Target, the urease accessory protein UreE from Synechococcales (possibly one domain of it): MLLTQGDTPMVLTQQLDGDASATLPRLPLSAAERRVCRGRRYLEDGRAVLLQLPRGQQLIPGCGLADAEGTPQVVVAAAPEPVVVVRASQPLALLQAAYHLGNRHVALEVHPQELRLLADSVLEQMLRQRGLQLDQQEAPFCPEGGAYGSADHHHHA

Starting design, an 85-residue minibinder: SLNREIERIVRNVLLEVGIYSEKIIKKIQKVVKNVFATALPSDTNEEILEGILKVSRNTLRSAKIKPKKALKKLRKEFRKVLARR

Predicted structure:
């Protein structure tokens, strides 16, 4: 009753450097959600929180989010998503796949021996026709370029 | 008795789509109750519904269960609940 009469969700205004305590409530976010630092979100236990972080930040799994007083309140987690793992017997085939997927603006994880993307029946068909090996699993998805950590585009721009 | 209605709806939907795990049923019941408990008077029915579906989806996916059938039915039933408020 009182919760519906004026309670506000916890407001989170800062992302802290470094790994946060594992005892904090978890905030599971998809890769797409981690790119948006403002808006309503739900903790793993269903409680609502409100993100009001400065624009231009990407939310980083393992980091804490703090209230206005700087007190860490939750830890960002990568939510499980339907991920397709792509492998090839020939390294060139994997490089060519990454190029073609990049041309289609597909978000990818790029690893020395595999690519990962979100499940998509059209893309999966294309990849199988190129002879690539696909395995779908529920896993965190952390695509290339999502970190912006080393990229200068988010240096106050 | 909103909590009892939530529990009944979640159980009935999950059983109907073949999800019999008491652990999963109770987990979804709990997280959906928390969505309602932290809802504000200014939240729209659609915002609350999106919350219900998001926490249910995350719970089912963590348990390696395809969420689509359950989410479709949960949306239908909770839209009715929200319309009566």
């Amino acid at each position: 009753m009182l919760l519906t009469q004026g309670d506000t969700p916890m407001v989170l205004t800062q992302q802290l450097d470094g790994d946060a305590s594992a005892t904090l409530p978890r905030l599971p976010l998809s890769a797409a959600e981690r790119r948006v630092c403002r808006g309503r979100r739900y903790l793993e236990d269903g409680r609502a929180v409100l993100l009001q972080l400065p624009r231009g930040q990407q939310l980083i799994p393992g980091c804490g989010l703090a209230d206005a007083e700087g007190t860490p309140q939750v830890v960002v987690a990568a939510a499980p998503e339907p991920v397709v793992v792509v492998r090839a017997s020939q390294p060139l085939a994997l490089l060519q796949a990454a190029y073609h997927l990049g041309n289609r603006h597909v978000a990818l994880e790029v690893h020395p021996q595999e690519l990962r993307l979100l499940a998509d029946s059209v893309l999966e068909q294309m990849l199988r026709q190129r002879g690539l090996q696909l395995d779908q699993q529920e896993a965190p998805f952390c695509p290339e370029g999502g970190a912006y950590g080393s990229a200068d585009h988010h240096h106050h721009a | 008795s909103l909590n009892r209605e939530i529990e009944r709806i979640v159980r009935n939907v999950l059983l109907e789509v073949g999800i019999y795990s008491e652990k999963i049923i109770k987990k979804i019941q709990k997280v959906v109750k928390n969505v309602f408990a932290t809802a504000l008077p200014s939240d729209t029915n659609e915002e609350i519904l999106e919350g219900i579906l998001k926490v249910s989806r995350n719970t089912l996916r963590s348990a390696k269960i395809k969420p689509k059938k359950a989410l479709k039915k949960l949306r239908k039933e909770f839209r009715k609940v929200l319309a009566r408020r």

The site centred on target residues R40 to A48, a stretch of strand and loop. It was flanked by an N-terminal loop (T4 to P9), the helical E33, and a patch around P80, P82 and E138. The binder met it with helix 2, helix 3 and the loop after each. Below, residues belong to the binder unless marked as the target's.

All structures and binding outcomes here are a computer model's predictions, with nothing measured.

## Round 1: V32I

V32, in helix 2, had no lasting contact with the target. Computed binding went up with isoleucine, making this design the current lead. I32 made no lasting contact either, so any benefit was probably indirect, perhaps through packing within the binder.

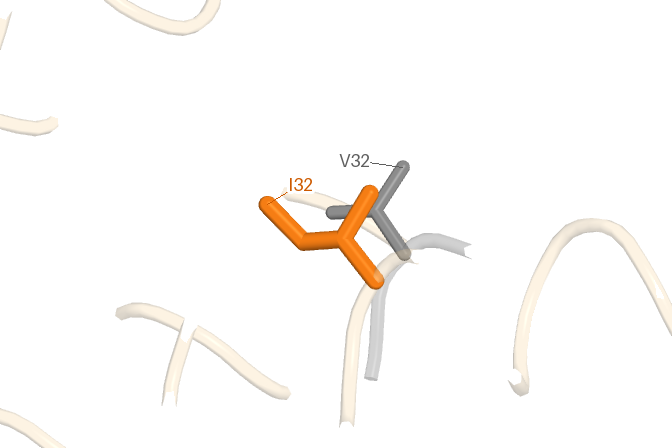
V32I, with no target residue near enough to draw; close-ups show the old side chain in gray, the new in orange and target residues in blue. Each close-up shows one of several predicted models, with close polar atoms joined by dashes; some don't hold up in repeat predictions, and the text doesn't count them.

## Round 2: N34E/V55K

N34 in helix 2 lay against target D45, G46 and R47 and hydrogen-bonded to the D45 backbone. V55 in helix 3 rested on target Y42. The pair was predicted to be very damaging, and the model found no reliable placement for the binder. An acid beside target D45 or a charge against the tyrosine ring could each have been responsible.

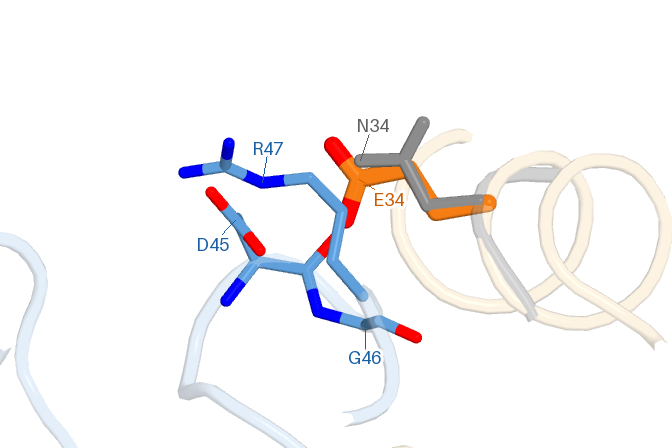
N34E overlaid on the earlier pose, with target D45, G46 and R47.

## Round 3: L40I/D43E

Both positions lay in the loop after helix 2. L40 touched target T8, P9 and R40, and D43 formed a salt bridge with target R40. The variant came out behind in the prediction. E43 kept the bridge and added a hydrogen bond to target Y42, but I40 retained only target P9. Poorer packing may have outweighed the new bond, though neither change was tested alone.

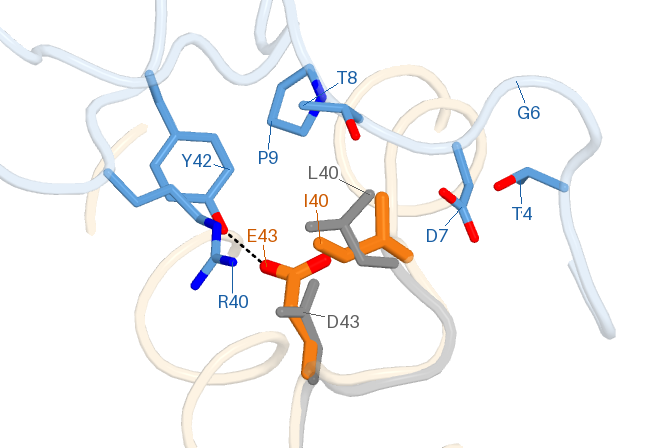
L40I/D43E, with target residues including T8, P9, R40 and Y42.

## Round 4: V31T

V31 in helix 2 leaned on target D45. Threonine, similar in shape but polar, was predicted to be harmful. It kept that contact, while elsewhere R61 lost target P82 and R85 gained target L2. The local contacts did not explain the drop.

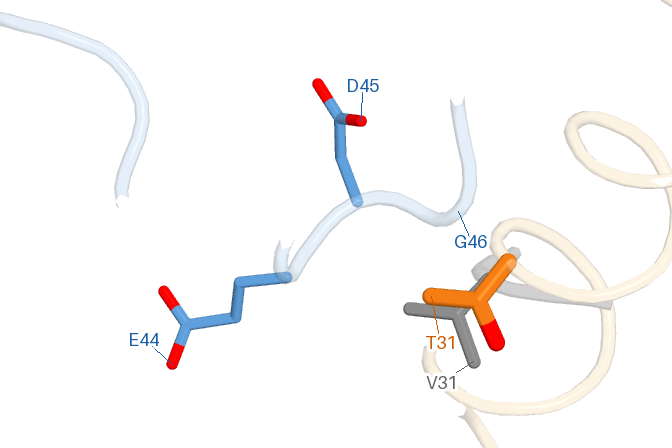
V31T beside target E44, D45 and G46.

## Round 5: V55I

This change added one carbon to the valine resting on target Y42. Computed binding went down sharply. I55 touched target E44 instead of Y42, suggesting that the space beside the ring suited valine and could not take even slightly more bulk.

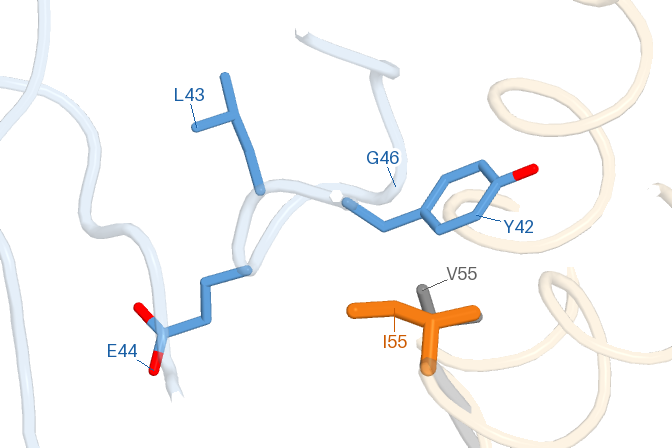
V55I with target Y42, L43, E44 and G46.

## Round 6: N34Y/V55F/N58V

Aromatics replaced N34, at the target's D45–R47 turn, and V55, on target Y42. N58 in helix 3 had only grazed target P28, A79 and P80. The design scored far below the current lead, with no dependable binding arrangement. Crowding by either ring was plausible, especially given the result for isoleucine at 55.

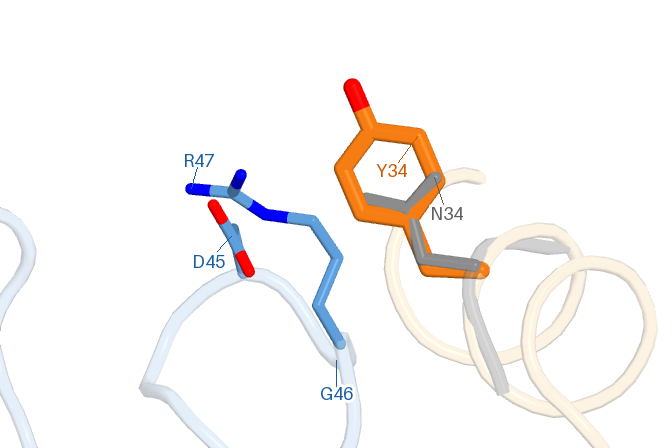
N34Y superimposed on the earlier pose, with target D45, G46 and R47.

## Round 7: K27E/N34R/K66F

K27 in helix 2 brushed target E44, N34 sat against the target turn, and K66, in the loop after helix 3, brushed target E138. Together the changes were predicted to be severely harmful, leaving the binder's position uncertain. Two lysines near target acids were gone and position 34 had grown again, so there were several possible causes.

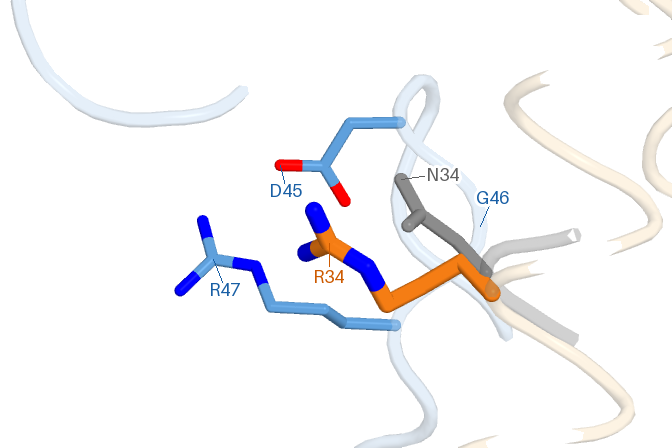
N34R with target D45, G46 and R47.

## Round 8: D43N/G51M

D43 supplied the salt bridge to target R40, and G51 in helix 3 was in faint contact with target Y42. This variant fell far behind in the prediction and could not be placed reliably. Asparagine lacks the charge for the bridge, and methionine may have collided with the tyrosine.

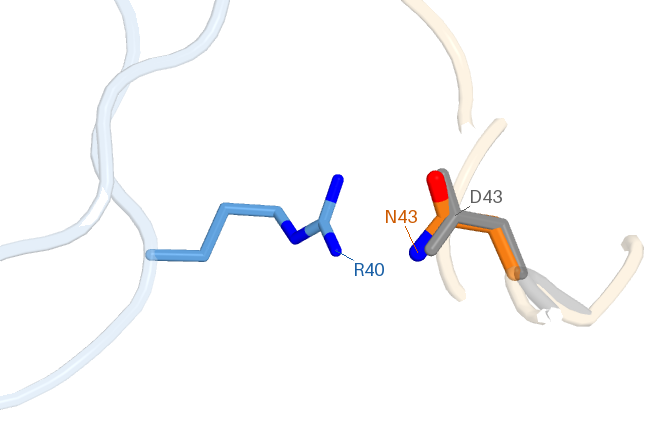
D43N overlaid on the earlier pose, with target R40.

## Round 9: T38M/N58I/R61I

T38 in helix 2 lay against target R47 and hydrogen-bonded to the backbone of target A48. N58 was peripheral, while R61 in helix 3 covered target P80, P82 and E138, with a salt bridge to the last. Computed binding dropped steeply.

The binder shifted. M38 reached target P9, A48 and the R40 backbone, I58 met target P28 and E44, and I61 kept target P80 and E138. However, the T38 hydrogen bond, the R61 salt bridge and a bond from K64 to the target E138 backbone all vanished. The added hydrophobic surface apparently could not replace these polar anchors.

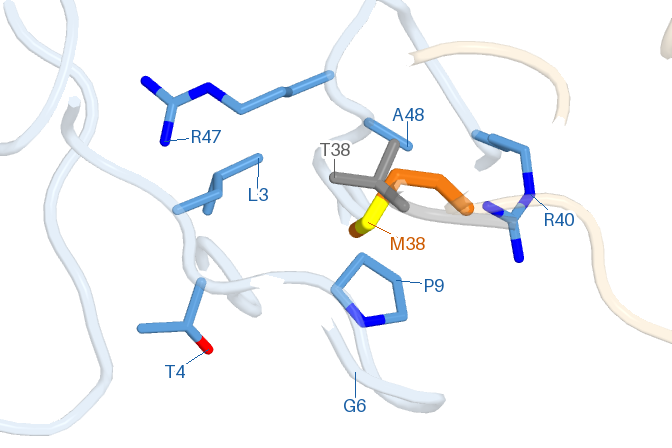
T38M with target residues including P9, R40, R47 and A48.

## Round 10: P41Q/S62Q

In the current lead, the loop residue P41 had no persistent target contact, and S62 in helix 3 skimmed target P80. The two glutamines scored below it. Yet Q41 grazed target T4, and Q62 lay against target P80 and hydrogen-bonded to target E44. Those contacts did not account for the loss; removing proline may have loosened the loop.

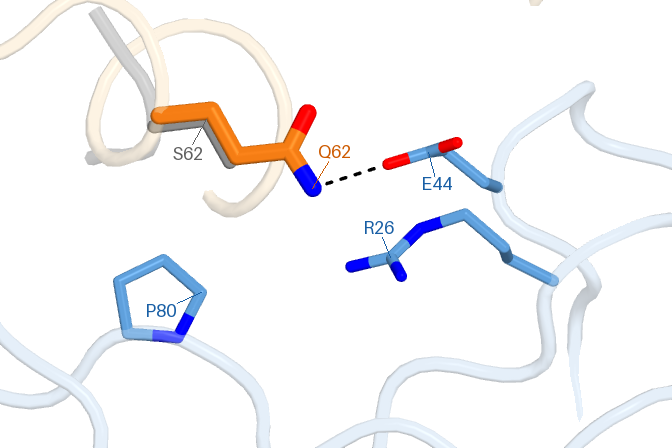
S62Q with target R26, E44 and P80.

## Round 11: V31A/N34G

These changes shrank two helix 2 residues facing the target turn: V31, on target D45, and N34, with its hydrogen bond to the D45 backbone. The pair was predicted to be advantageous and became the current lead. A31 and G34 touched the turn only lightly and the hydrogen bond was gone, but K27 gained a salt bridge with target E44. Smaller residues probably let the helix settle closer, which mattered more than the lost bond.

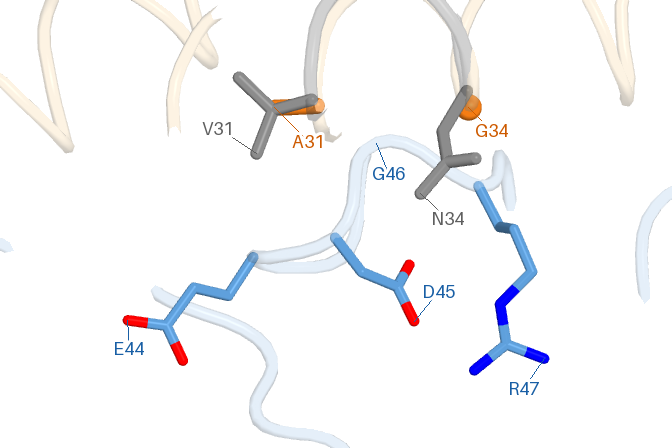
V31A/N34G with target E44, D45, G46 and R47.

## Round 12: G34L/K54R

G34 just met target D45, G46 and R47, and K54 in helix 3 formed a salt bridge with target E33. The prediction put this variant far behind, without a trustworthy pose. Since arginine preserves the charge, leucine crowding the turn was the likelier cause, though it was not isolated.

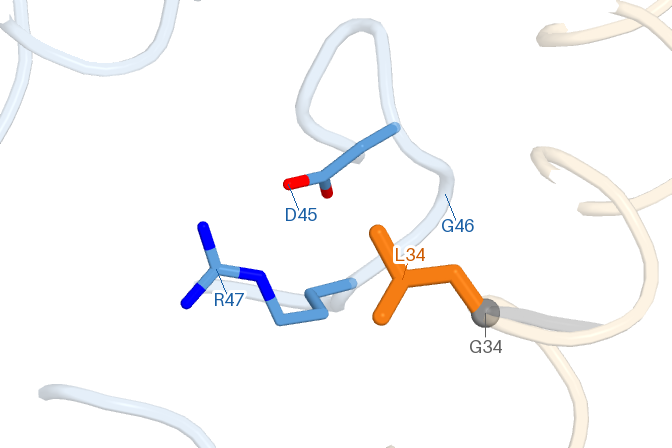
G34L superimposed on the earlier pose, with target D45, G46 and R47.

## Round 13: S62W

Here the serine skimming target P80 became tryptophan. The change was predicted to be harmless but no real help, and was not kept. W62 lay against target P80 and P140, and A37 gained a backbone hydrogen bond with target D7. This edge of the site seemed to have room for bulk without rewarding it.

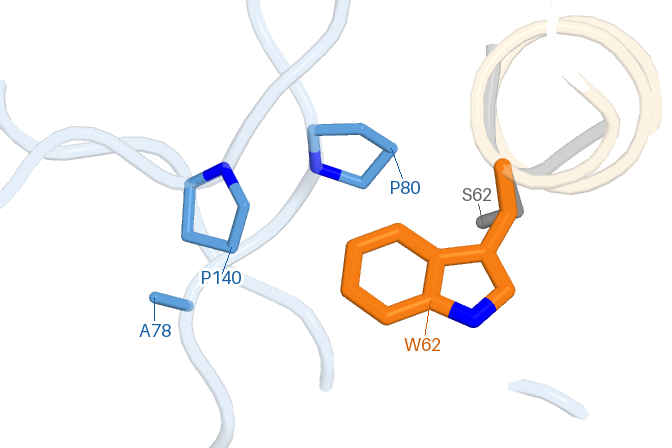
S62W with target A78, P80 and P140.

## Round 14: K27D/A31P/R61Y

K27 and R61 formed salt bridges with target E44 and E138 respectively, and A31 sat lightly against the target turn. Computed binding went down a long way. D27 lost target contact, Y61 kept target P80 and E138 but lost P82 and the bridge, and P31 touched much what alanine had. Losing both charge pairs was a likely cause, and proline may also have distorted helix 2.

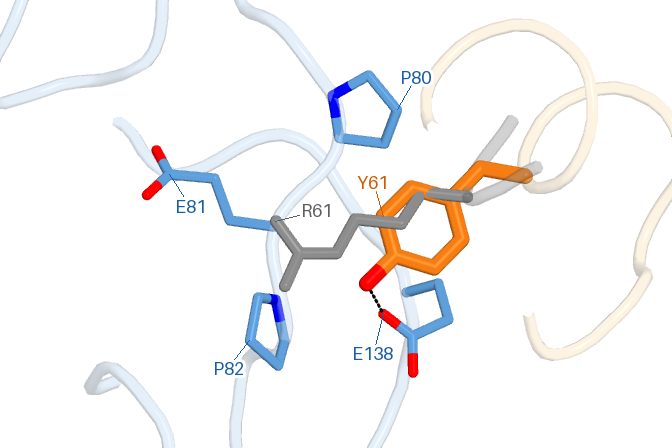
R61Y with target P80, E81, P82 and E138.

## Round 15: I24T/T44S/E50D

I24 in helix 2, T44 in the following loop and E50 in helix 3 all lacked stable target contacts. The trio came out ahead in the prediction and was carried forward as the current lead. The new residues made no stable contacts either, and K27 no longer nestled against target E44. The contacts offered no explanation, and no single change could be credited.

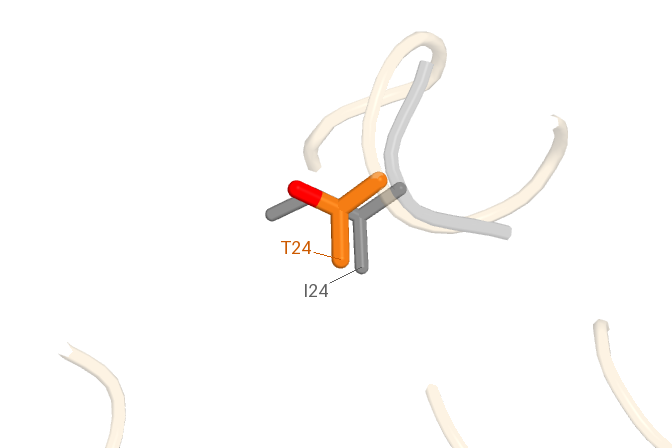
I24T, with no target residue close enough to draw.

## Round 16: V35T/L40N/K66S

V35 in helix 2 lay against target Y42 and G46, with a backbone hydrogen bond to the latter. L40 grazed the target's N-terminal loop, and K66 brushed target Q136 and E138. The combination was predicted to be highly damaging. T35 kept Y42 and the backbone bond, and traded packing against target G46 for another hydrogen bond. N40 touched target P9, and S66 lost contact. A hydroxyl in the nonpolar cluster around target Y42 may have been costly, though the other changes could share the blame.

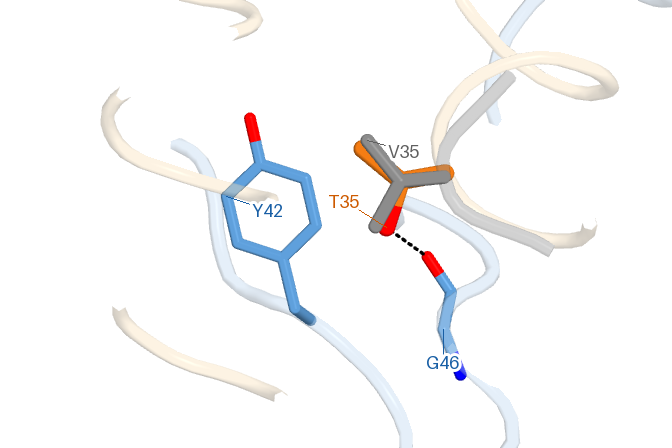
V35T with target Y42 and G46.

## Round 17: T24I/A31V

These changes restored two starting residues, replacing T24, which had no steady target contact, and A31, which skimmed the target turn. The variant scored below the current lead. I24 stayed clear of the target, and V31 pressed on target D45 again. That fitted a preference for a small residue at 31, although position 24 may have contributed.

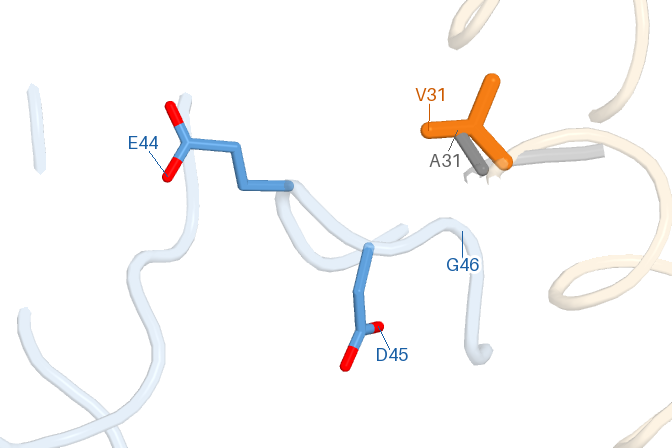
A31V with target E44, D45 and G46.

## The resulting design

The best design came from round 15 and carried I24T/V31A/V32I/N34G/T44S/E50D. Its predicted binding was far above that of the start, with a confidently modelled interface.

Final sequence: SLNREIERIVRNVLLEVGIYSEKTIKKIQKAIKGVFATALPSDSNEEILDGILKVSRNTLRSAKIKPKKALKKLRKEFRKVLARR

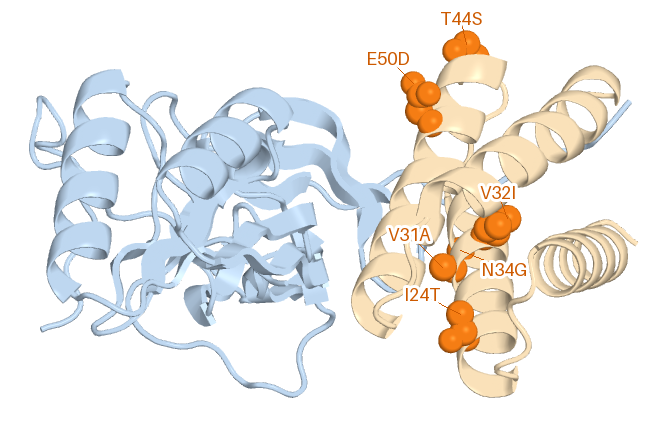
The final complex, with the target pale blue, the binder pale orange and side chains that differ from the start as orange spheres.

## What this target wants

The predictions favored a close fit around target Y42 and the adjoining turn. That meant compact nonpolar residues at 35 and 55, both valine here, and very small ones at 31 and 34. Even isoleucine at 55 was heavily penalized. Every variant with a residue larger than asparagine at 34 lost its pose, though always alongside other changes.

Polar anchors surrounded this centre: an acid at 43 for target R40, threonine at 38 for the target A48 backbone, and arginine at 61 for target E138 and the nearby prolines. K64 bonded to the target E138 backbone, and the backbones of V35, A37 and A39 paired with target G46, D7 and G6 respectively.

The modelled results argued against crowding the centre, swapping these anchors for hydrophobic residues, or placing acids near target E44 and D45, although much of that evidence came from combined changes. Extra contacts at position 62 brought no predicted gain, whereas making room at the turn and adjusting residues away from the interface did.